# Swapping residues in a minibinder against a Haloarcula TFIIB cyclin-like domain protein

The target is a transcription factor TFIIB cyclin-like domain-containing protein from Haloarcula, possibly just one domain of it.

Target sequence: MELELPIPVSLPVDWVARICSDLPFDIAPDIRQRALELAEQATESAEINGRPDGIAAGALYLAGRESDTRLTQAMISETVDLHTKTIRLWFQHIEKHMAE

Starting minibinder: MSVEEAIKILLNPPPEDEVMGRVAIRVARLYQQGKIKTLEELREAVRRAVREIMEELGLPDPEKIFEDIMKWLGLSN

Every structure and outcome here is a computed prediction, and none has been measured.

## Trial 1: P15L/Q32W

Each trial edits the best design so far, called the template, which for now is the starting minibinder. Binder P15, in the loop between helices 1 and 2, only grazes target T72, while Q32 on helix 2 rests against target P24.

In the P15L/Q32W variant, the bond with the target is predicted to be weaker than in the template. The variant has no reliable placement on the target, so its contacts cannot be read. Tryptophan may be too bulky beside P24, or the loop may miss its rigid proline. The template stays.

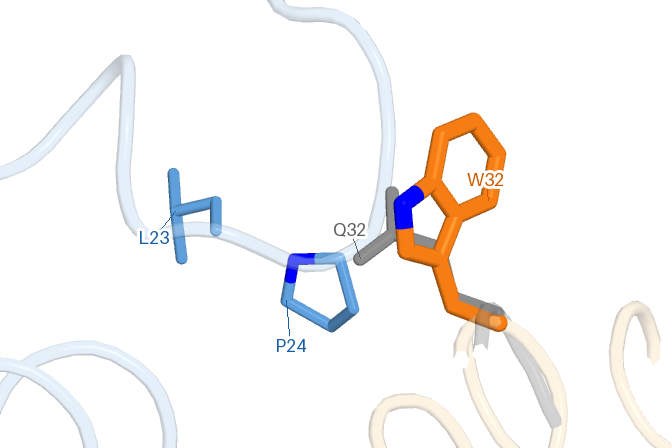
Q32W near target L23 and P24, with the old side chain in gray, the new one in orange and target residues in blue. Each close-up shows one of several predicted models, with close polar atoms joined by dashes; a bond that most other predictions lack is treated as absent in the text.

## Trial 2: L11I/A28L

Binder L11, on helix 1, lies against target F25, and A28 on helix 2 meets target P24.

The prediction is that L11I/A28L is probably a worse binder, and it is dropped. How it would dock is uncertain. Isoleucine only rearranges leucine's atoms, whereas A28L adds bulk, so crowding at P24 is plausible, though this trial cannot separate the swaps.

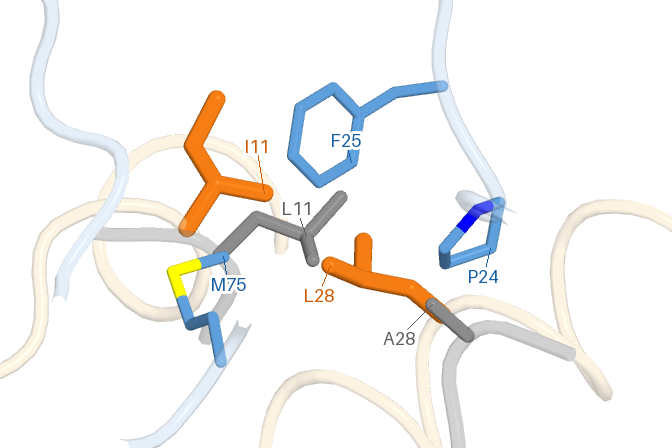
L11I and A28L with target P24, F25 and M75.

## Trial 3: P13G

The ring of binder P13, in the loop, sits against target M75.

For the P13G variant, predicted affinity falls relative to the template, and no dependable bound arrangement emerges. Glycine removes a nonpolar surface and frees a backbone that proline restrains. Either could be costly, and P13 is kept.

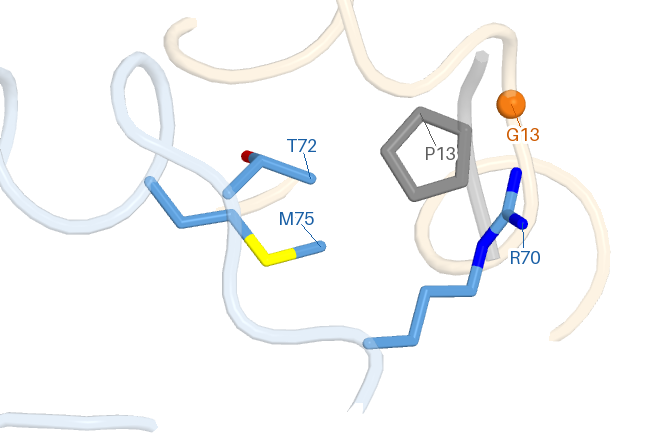
P13G with target R70, T72 and M75.

## Trial 4: N12Q/P15E

Both swaps are in the binder's loop. N12 leans on target R70 and hydrogen-bonds to it, while P15 brushes target T72.

In this variant, the modelled bond with the target is stronger than in the template. Q12 makes no lasting contact, but E15 lies against target Y61 and R70, with a hydrogen bond to the tyrosine and a salt bridge to the arginine. Binder R22 also gains contact with target A74 and loses its hydrogen bond to S77. Glutamate appears well suited to this polar patch, although its share of the gain is not isolated. Both swaps enter the template.

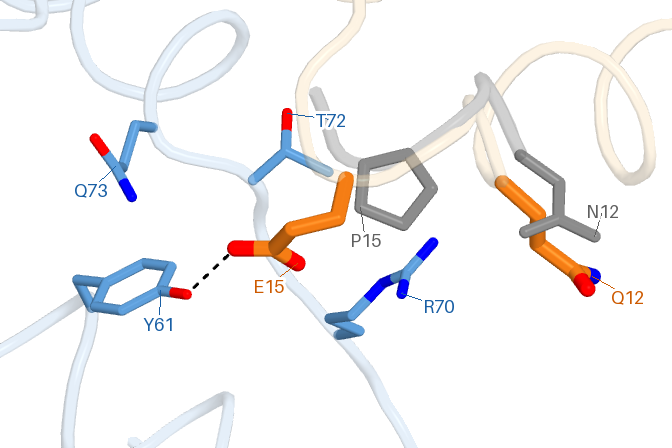
P15E and N12Q with target Y61, R70, T72 and Q73.

## Trial 5: M54A

Binder M54, on helix 3, has no persistent contact with the target.

M54A is probably a neutral change in predicted binding. Alanine stays clear of the target too, and the only difference is that binder R22 lets go of target A74. The template keeps M54.

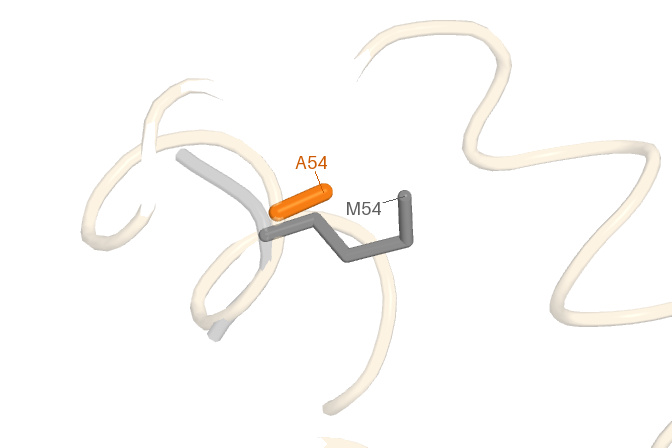
M54A, with no target residue close enough to be drawn.

## Trial 6: L11D/R26F

Binder L11 touches target F25, and R26 on helix 2 forms a salt bridge with target E78.

For L11D/R26F, computed affinity falls sharply, and the binder finds no trustworthy position. Each swap looks like a chemical mismatch: aspartate brings charge to an aromatic ring, and phenylalanine cannot pair with a carboxylate. Either or both may be responsible, and neither is kept.

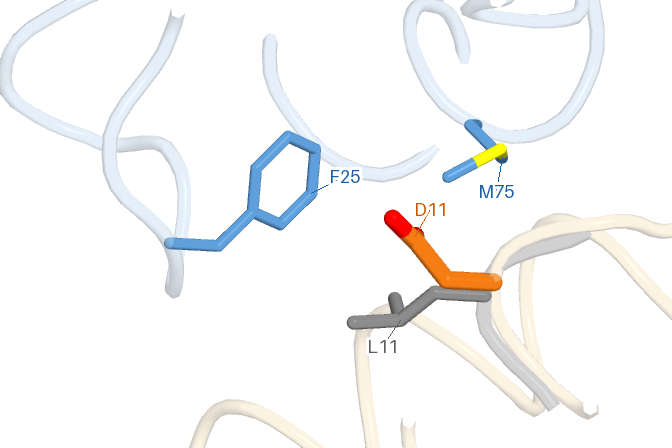
L11D with target F25 and M75, the variant laid onto the earlier design's pose.

## Trial 7: R26H/R29S

Two arginines on the binder's helix 2 change together. R26 pairs with target E78, and R29 lies along target P24.

In this variant, the bond is predicted to be much weaker than in the template, with no clear docking arrangement. Histidine is shorter and mostly uncharged, and serine offers little surface. Losing reach and positive charge against an acidic target is a likely cause. Both arginines stay.

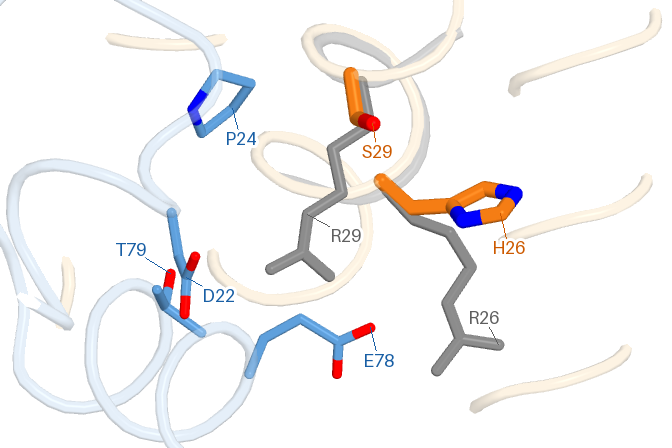
R29S and R26H with target D22, P24, E78 and T79, the variant laid onto the earlier design's pose.

## Trial 8: E18D/L57Q

Binder E18, early in helix 2, contacts target A74 and T84. L57, on helix 3, makes no regular target contact.

By prediction, E18D/L57Q is probably a better binder, and it becomes the template. D18 keeps contact with A74, Q57 remains off the interface, and binder R22 trades its A74 contact for the hydrogen bond to target S77. A shorter acid may fit more comfortably, but Q57 could equally be acting through the binder's fold.

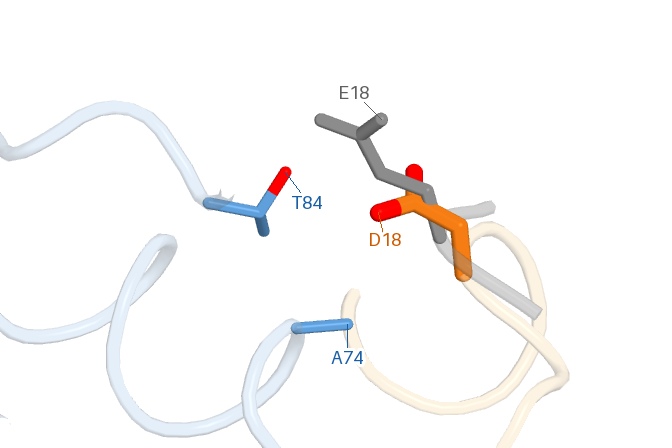
E18D with target A74 and T84.

## Trial 9: L11I

The swap from trial 2 returns alone, at the binder leucine that meets target F25.

For the L11I variant, predicted affinity rises over the template. I11 still meets F25, binder I25 now reaches that ring too, and E15 shows its salt bridge to target R70. Isoleucine's branching may let the nonpolar side chains nest more closely. The result also points toward A28L as the trouble in trial 2, although that template differed. I11 is carried forward.

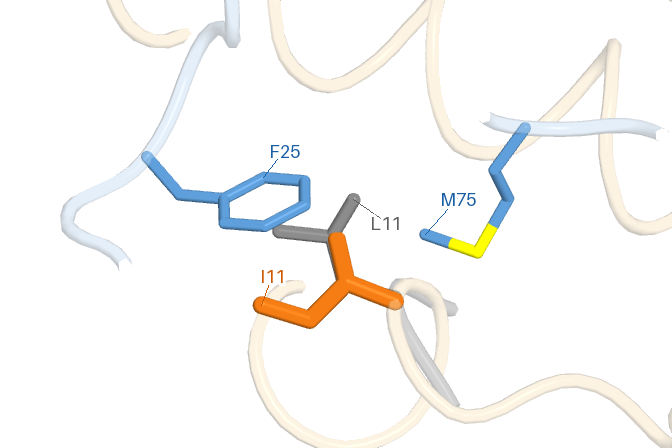
L11I with target F25 and M75.

## Trial 10: R29N

This swap shortens and neutralizes binder R29, which rests on target P24.

In the R29N variant, the computed bond is far weaker than in the template. N29 still touches P24, but the distant loop rearranges. Binder E15 loses its hold on target Y61 and its salt bridge to R70, while E16 takes up Y61, T72 and the Q73 backbone. Arginine's length or charge may help position the whole binder, so it is retained.

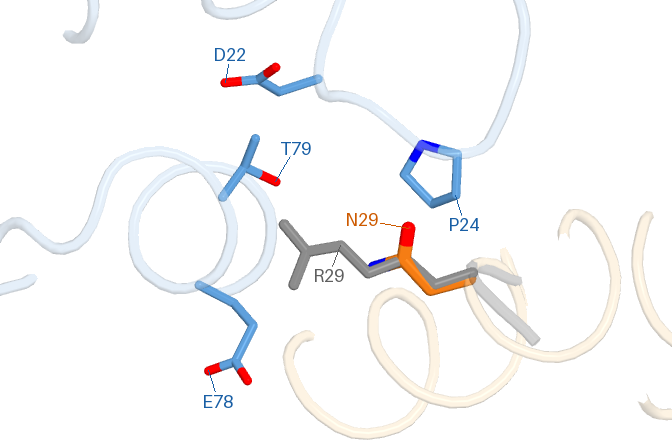
R29N with target D22, P24, E78 and T79.

## Trial 11: D18F

In the current template, binder D18 makes only glancing contact with target A74 and T84.

The prediction marks D18F as probably a much worse binder, and it is discarded. F18 merely skims A74, and binder E15 loses its packing against target Y61 and its salt bridge to R70. The ring seems to gain little while unsettling the neighboring loop.

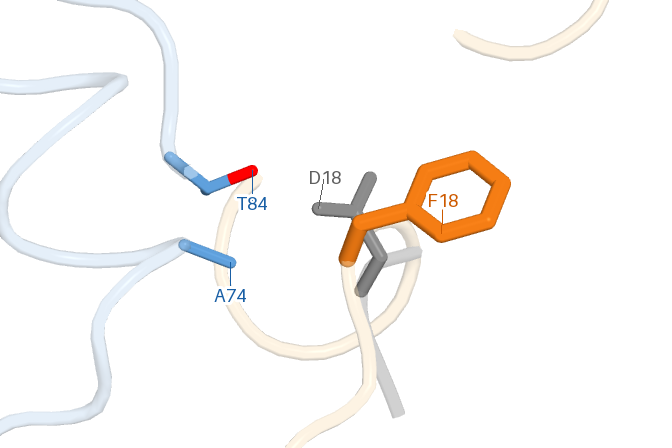
D18F with target A74 and T84.

## Trial 12: M54A

Binder M54, still away from the target, is again cut back to alanine, now in a template that has gained D18, Q57 and I11.

For this variant, modelled affinity rises, and A54 joins the template. It makes no consistent target contact, so the contacts do not explain the gain. An indirect effect on the fold is possible. Since the same swap was neutral in trial 5, its value may depend on the surrounding sequence.

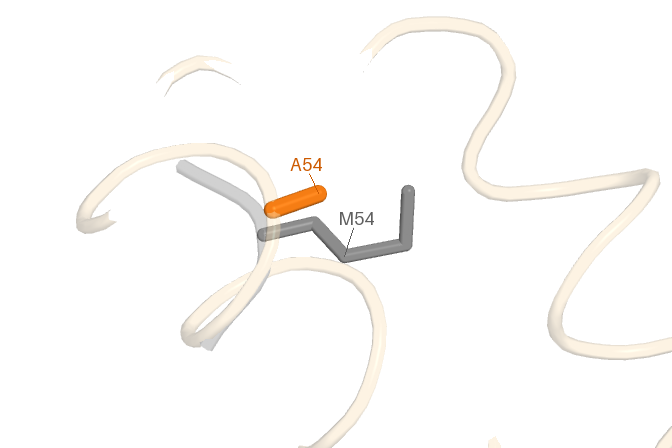
M54A, with no target residue near enough to appear.

## Trial 13: E15R

This swap reverses the charge of binder E15, which now lies against target Y61 and T72 and hydrogen-bonds to Y61 and the backbone of Q73.

In the E15R variant, the bond is expected to be weaker than in the template. R15 only brushes T72. Binder P13 gains contact with T72 but loses a hydrogen bond that its backbone makes to target R70 in the template. Arginine's side chain cannot accept hydrogen bonds as glutamate's does, and R70 may repel it. E15 stays.

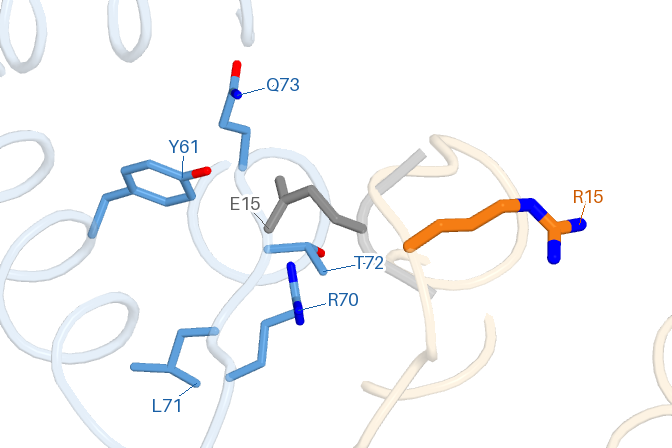
E15R with target Y61, R70, L71, T72 and Q73.

## Trial 14: R29Y

Binder R29, lying against target P24, is exchanged for an aromatic residue.

R29Y is probably a worse binder, according to the prediction. Y29 keeps the P24 contact and adds a hydrogen bond to the backbone of target D22, yet binder P13 loses its backbone bond to R70. Tyrosine costs less than asparagine did, perhaps because it preserves some reach, but both remove the charge and both disturb the loop. The template is unchanged.

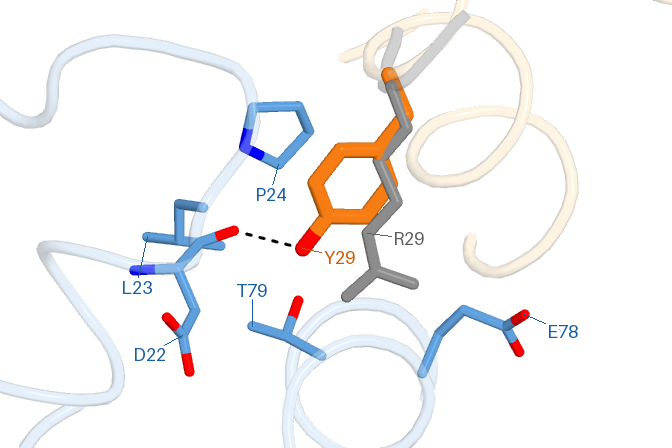
R29Y with target D22, L23, P24, E78 and T79.

## Trial 15: A28Q

The methyl group of binder A28 sits against target P24.

For A28Q, predicted affinity drops steeply, and the complex cannot be placed with any certainty. Together with the A28L pair in trial 2, this suggests there is little room here for a larger side chain, polar or nonpolar. Alanine remains.

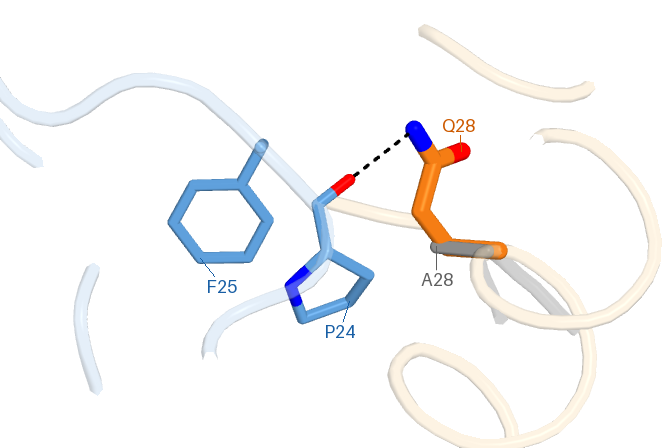
A28Q with target P24 and F25.

## Trial 16: D18Y

Tyrosine replaces binder D18, which lightly touches target A74 and T84.

In the D18Y variant, the modelled bond is much weaker than in the template. Y18 makes fuller contact with both residues and binder E15 gains a hydrogen bond to target Q73, but the P13 backbone bond to R70 disappears. More contact need not mean a better fit. As with phenylalanine, added bulk or lost negative charge may shift the loop. D18 is kept.

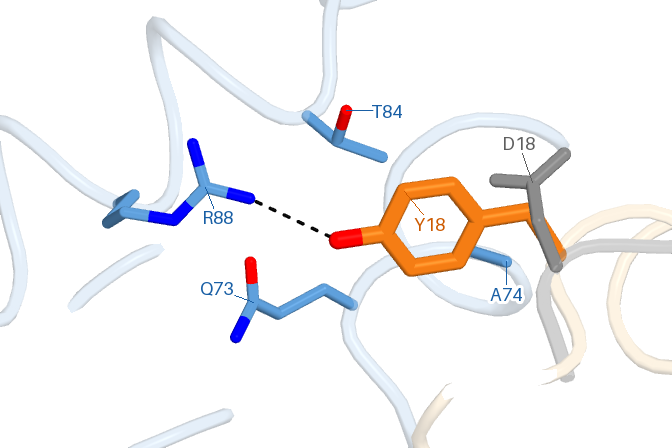
D18Y with target Q73, A74, T84 and R88.

## Trial 17: P13E/E15N

Binder P13 rests on target M75 and bonds through its backbone to R70. E15 engages target Y61, T72 and the Q73 backbone.

The prediction makes P13E/E15N probably a far worse binder, and it is set aside. E13 holds no stable contact, and N15 just grazes T72. Glutamate is presumably a poor substitute for proline's rigid, nonpolar ring, and asparagine may be too short to reach Y61. Their separate costs are unknown.

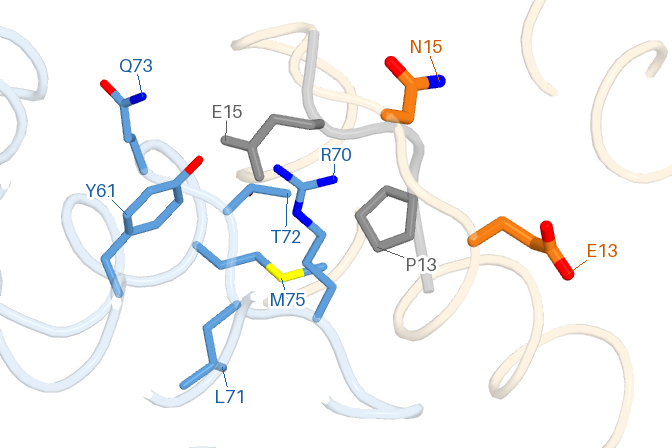
E15N and P13E with target Y61, R70, L71, T72, Q73 and M75.

## Trial 18: P14Y/R22Q

Binder P14, in the loop, skims target R70 and T72. R22, on helix 2, hydrogen-bonds to target S77 and lies against E78, forming a salt bridge.

For this variant, computed affinity falls far below the template's, and no convincing bound structure is found. Glutamine cannot make the salt bridge, and tyrosine could loosen or crowd the loop, so either swap might be to blame. Neither is adopted.

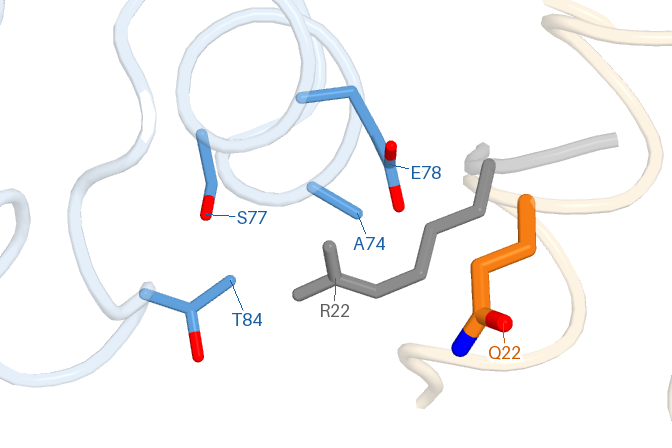
R22Q with target A74, S77, E78 and T84.

## Trial 19: I25V

Binder I25, in the middle of helix 2, nestles among target P24, F25, M75 and E78.

In the I25V variant, the bond is predicted to be weaker than in the template. V25 keeps the other contacts but no longer reaches F25, and binder P13 loses its backbone bond to target R70. Isoleucine's extra carbon probably helps fill this site, and I25 stays.

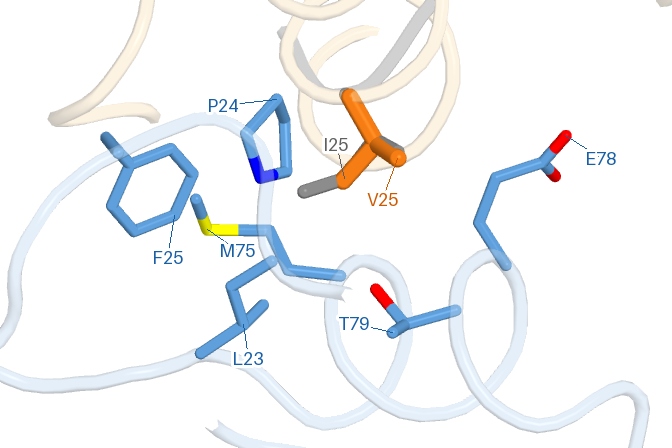
I25V with target L23, P24, F25, M75, E78 and T79.

## The overall best design

The best design is the template from trial 12, carrying L11I/N12Q/P15E/E18D/M54A/L57Q. It is predicted to bind far better than the starting minibinder, and its interface is modelled with confidence.

Final sequence: MSVEEAIKILIQPPEEDDVMGRVAIRVARLYQQGKIKTLEELREAVRRAVREIAEEQGLPDPEKIFEDIMKWLGLSN

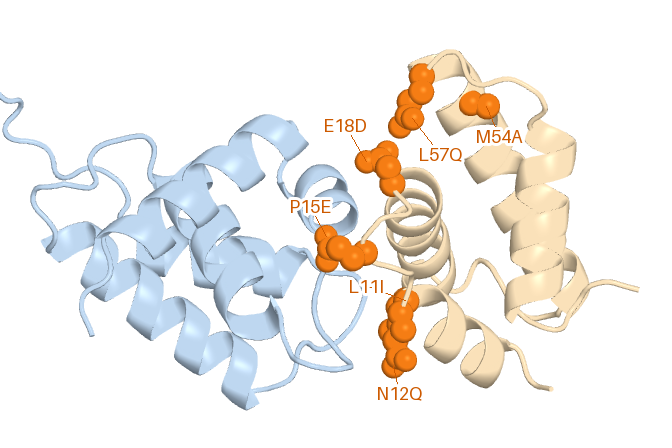
The whole final complex, with the target in pale blue, the binder in pale orange and the side chains that differ from the start as orange spheres.

## What this target wants from a binder

At the target's nonpolar patch of P24, F25 and M75, the predictions favor closely fitted side chains: isoleucine at binder positions 11 and 25, proline at 13 and a small alanine at 28. R29 and Q32 complete the contact with P24, and arginine at 29 fares better than asparagine or tyrosine.

Target E78 is met by binder R22 and R26, with R22 also bonding to S77. The predictions favor keeping both, though each was replaced only alongside another swap. In the binder's loop, they favor glutamate at 15 to accept hydrogen bonds from target Y61 and the Q73 backbone, with the P13 backbone bonded to R70.

They weigh against aromatic rings at binder position 18, a larger residue at 28, a smaller one at 25, arginine at 15 and glycine at 13. Several designs predicted to bind less well lose the loop's contacts after a swap elsewhere, so a new local contact is worth judging against the whole interface.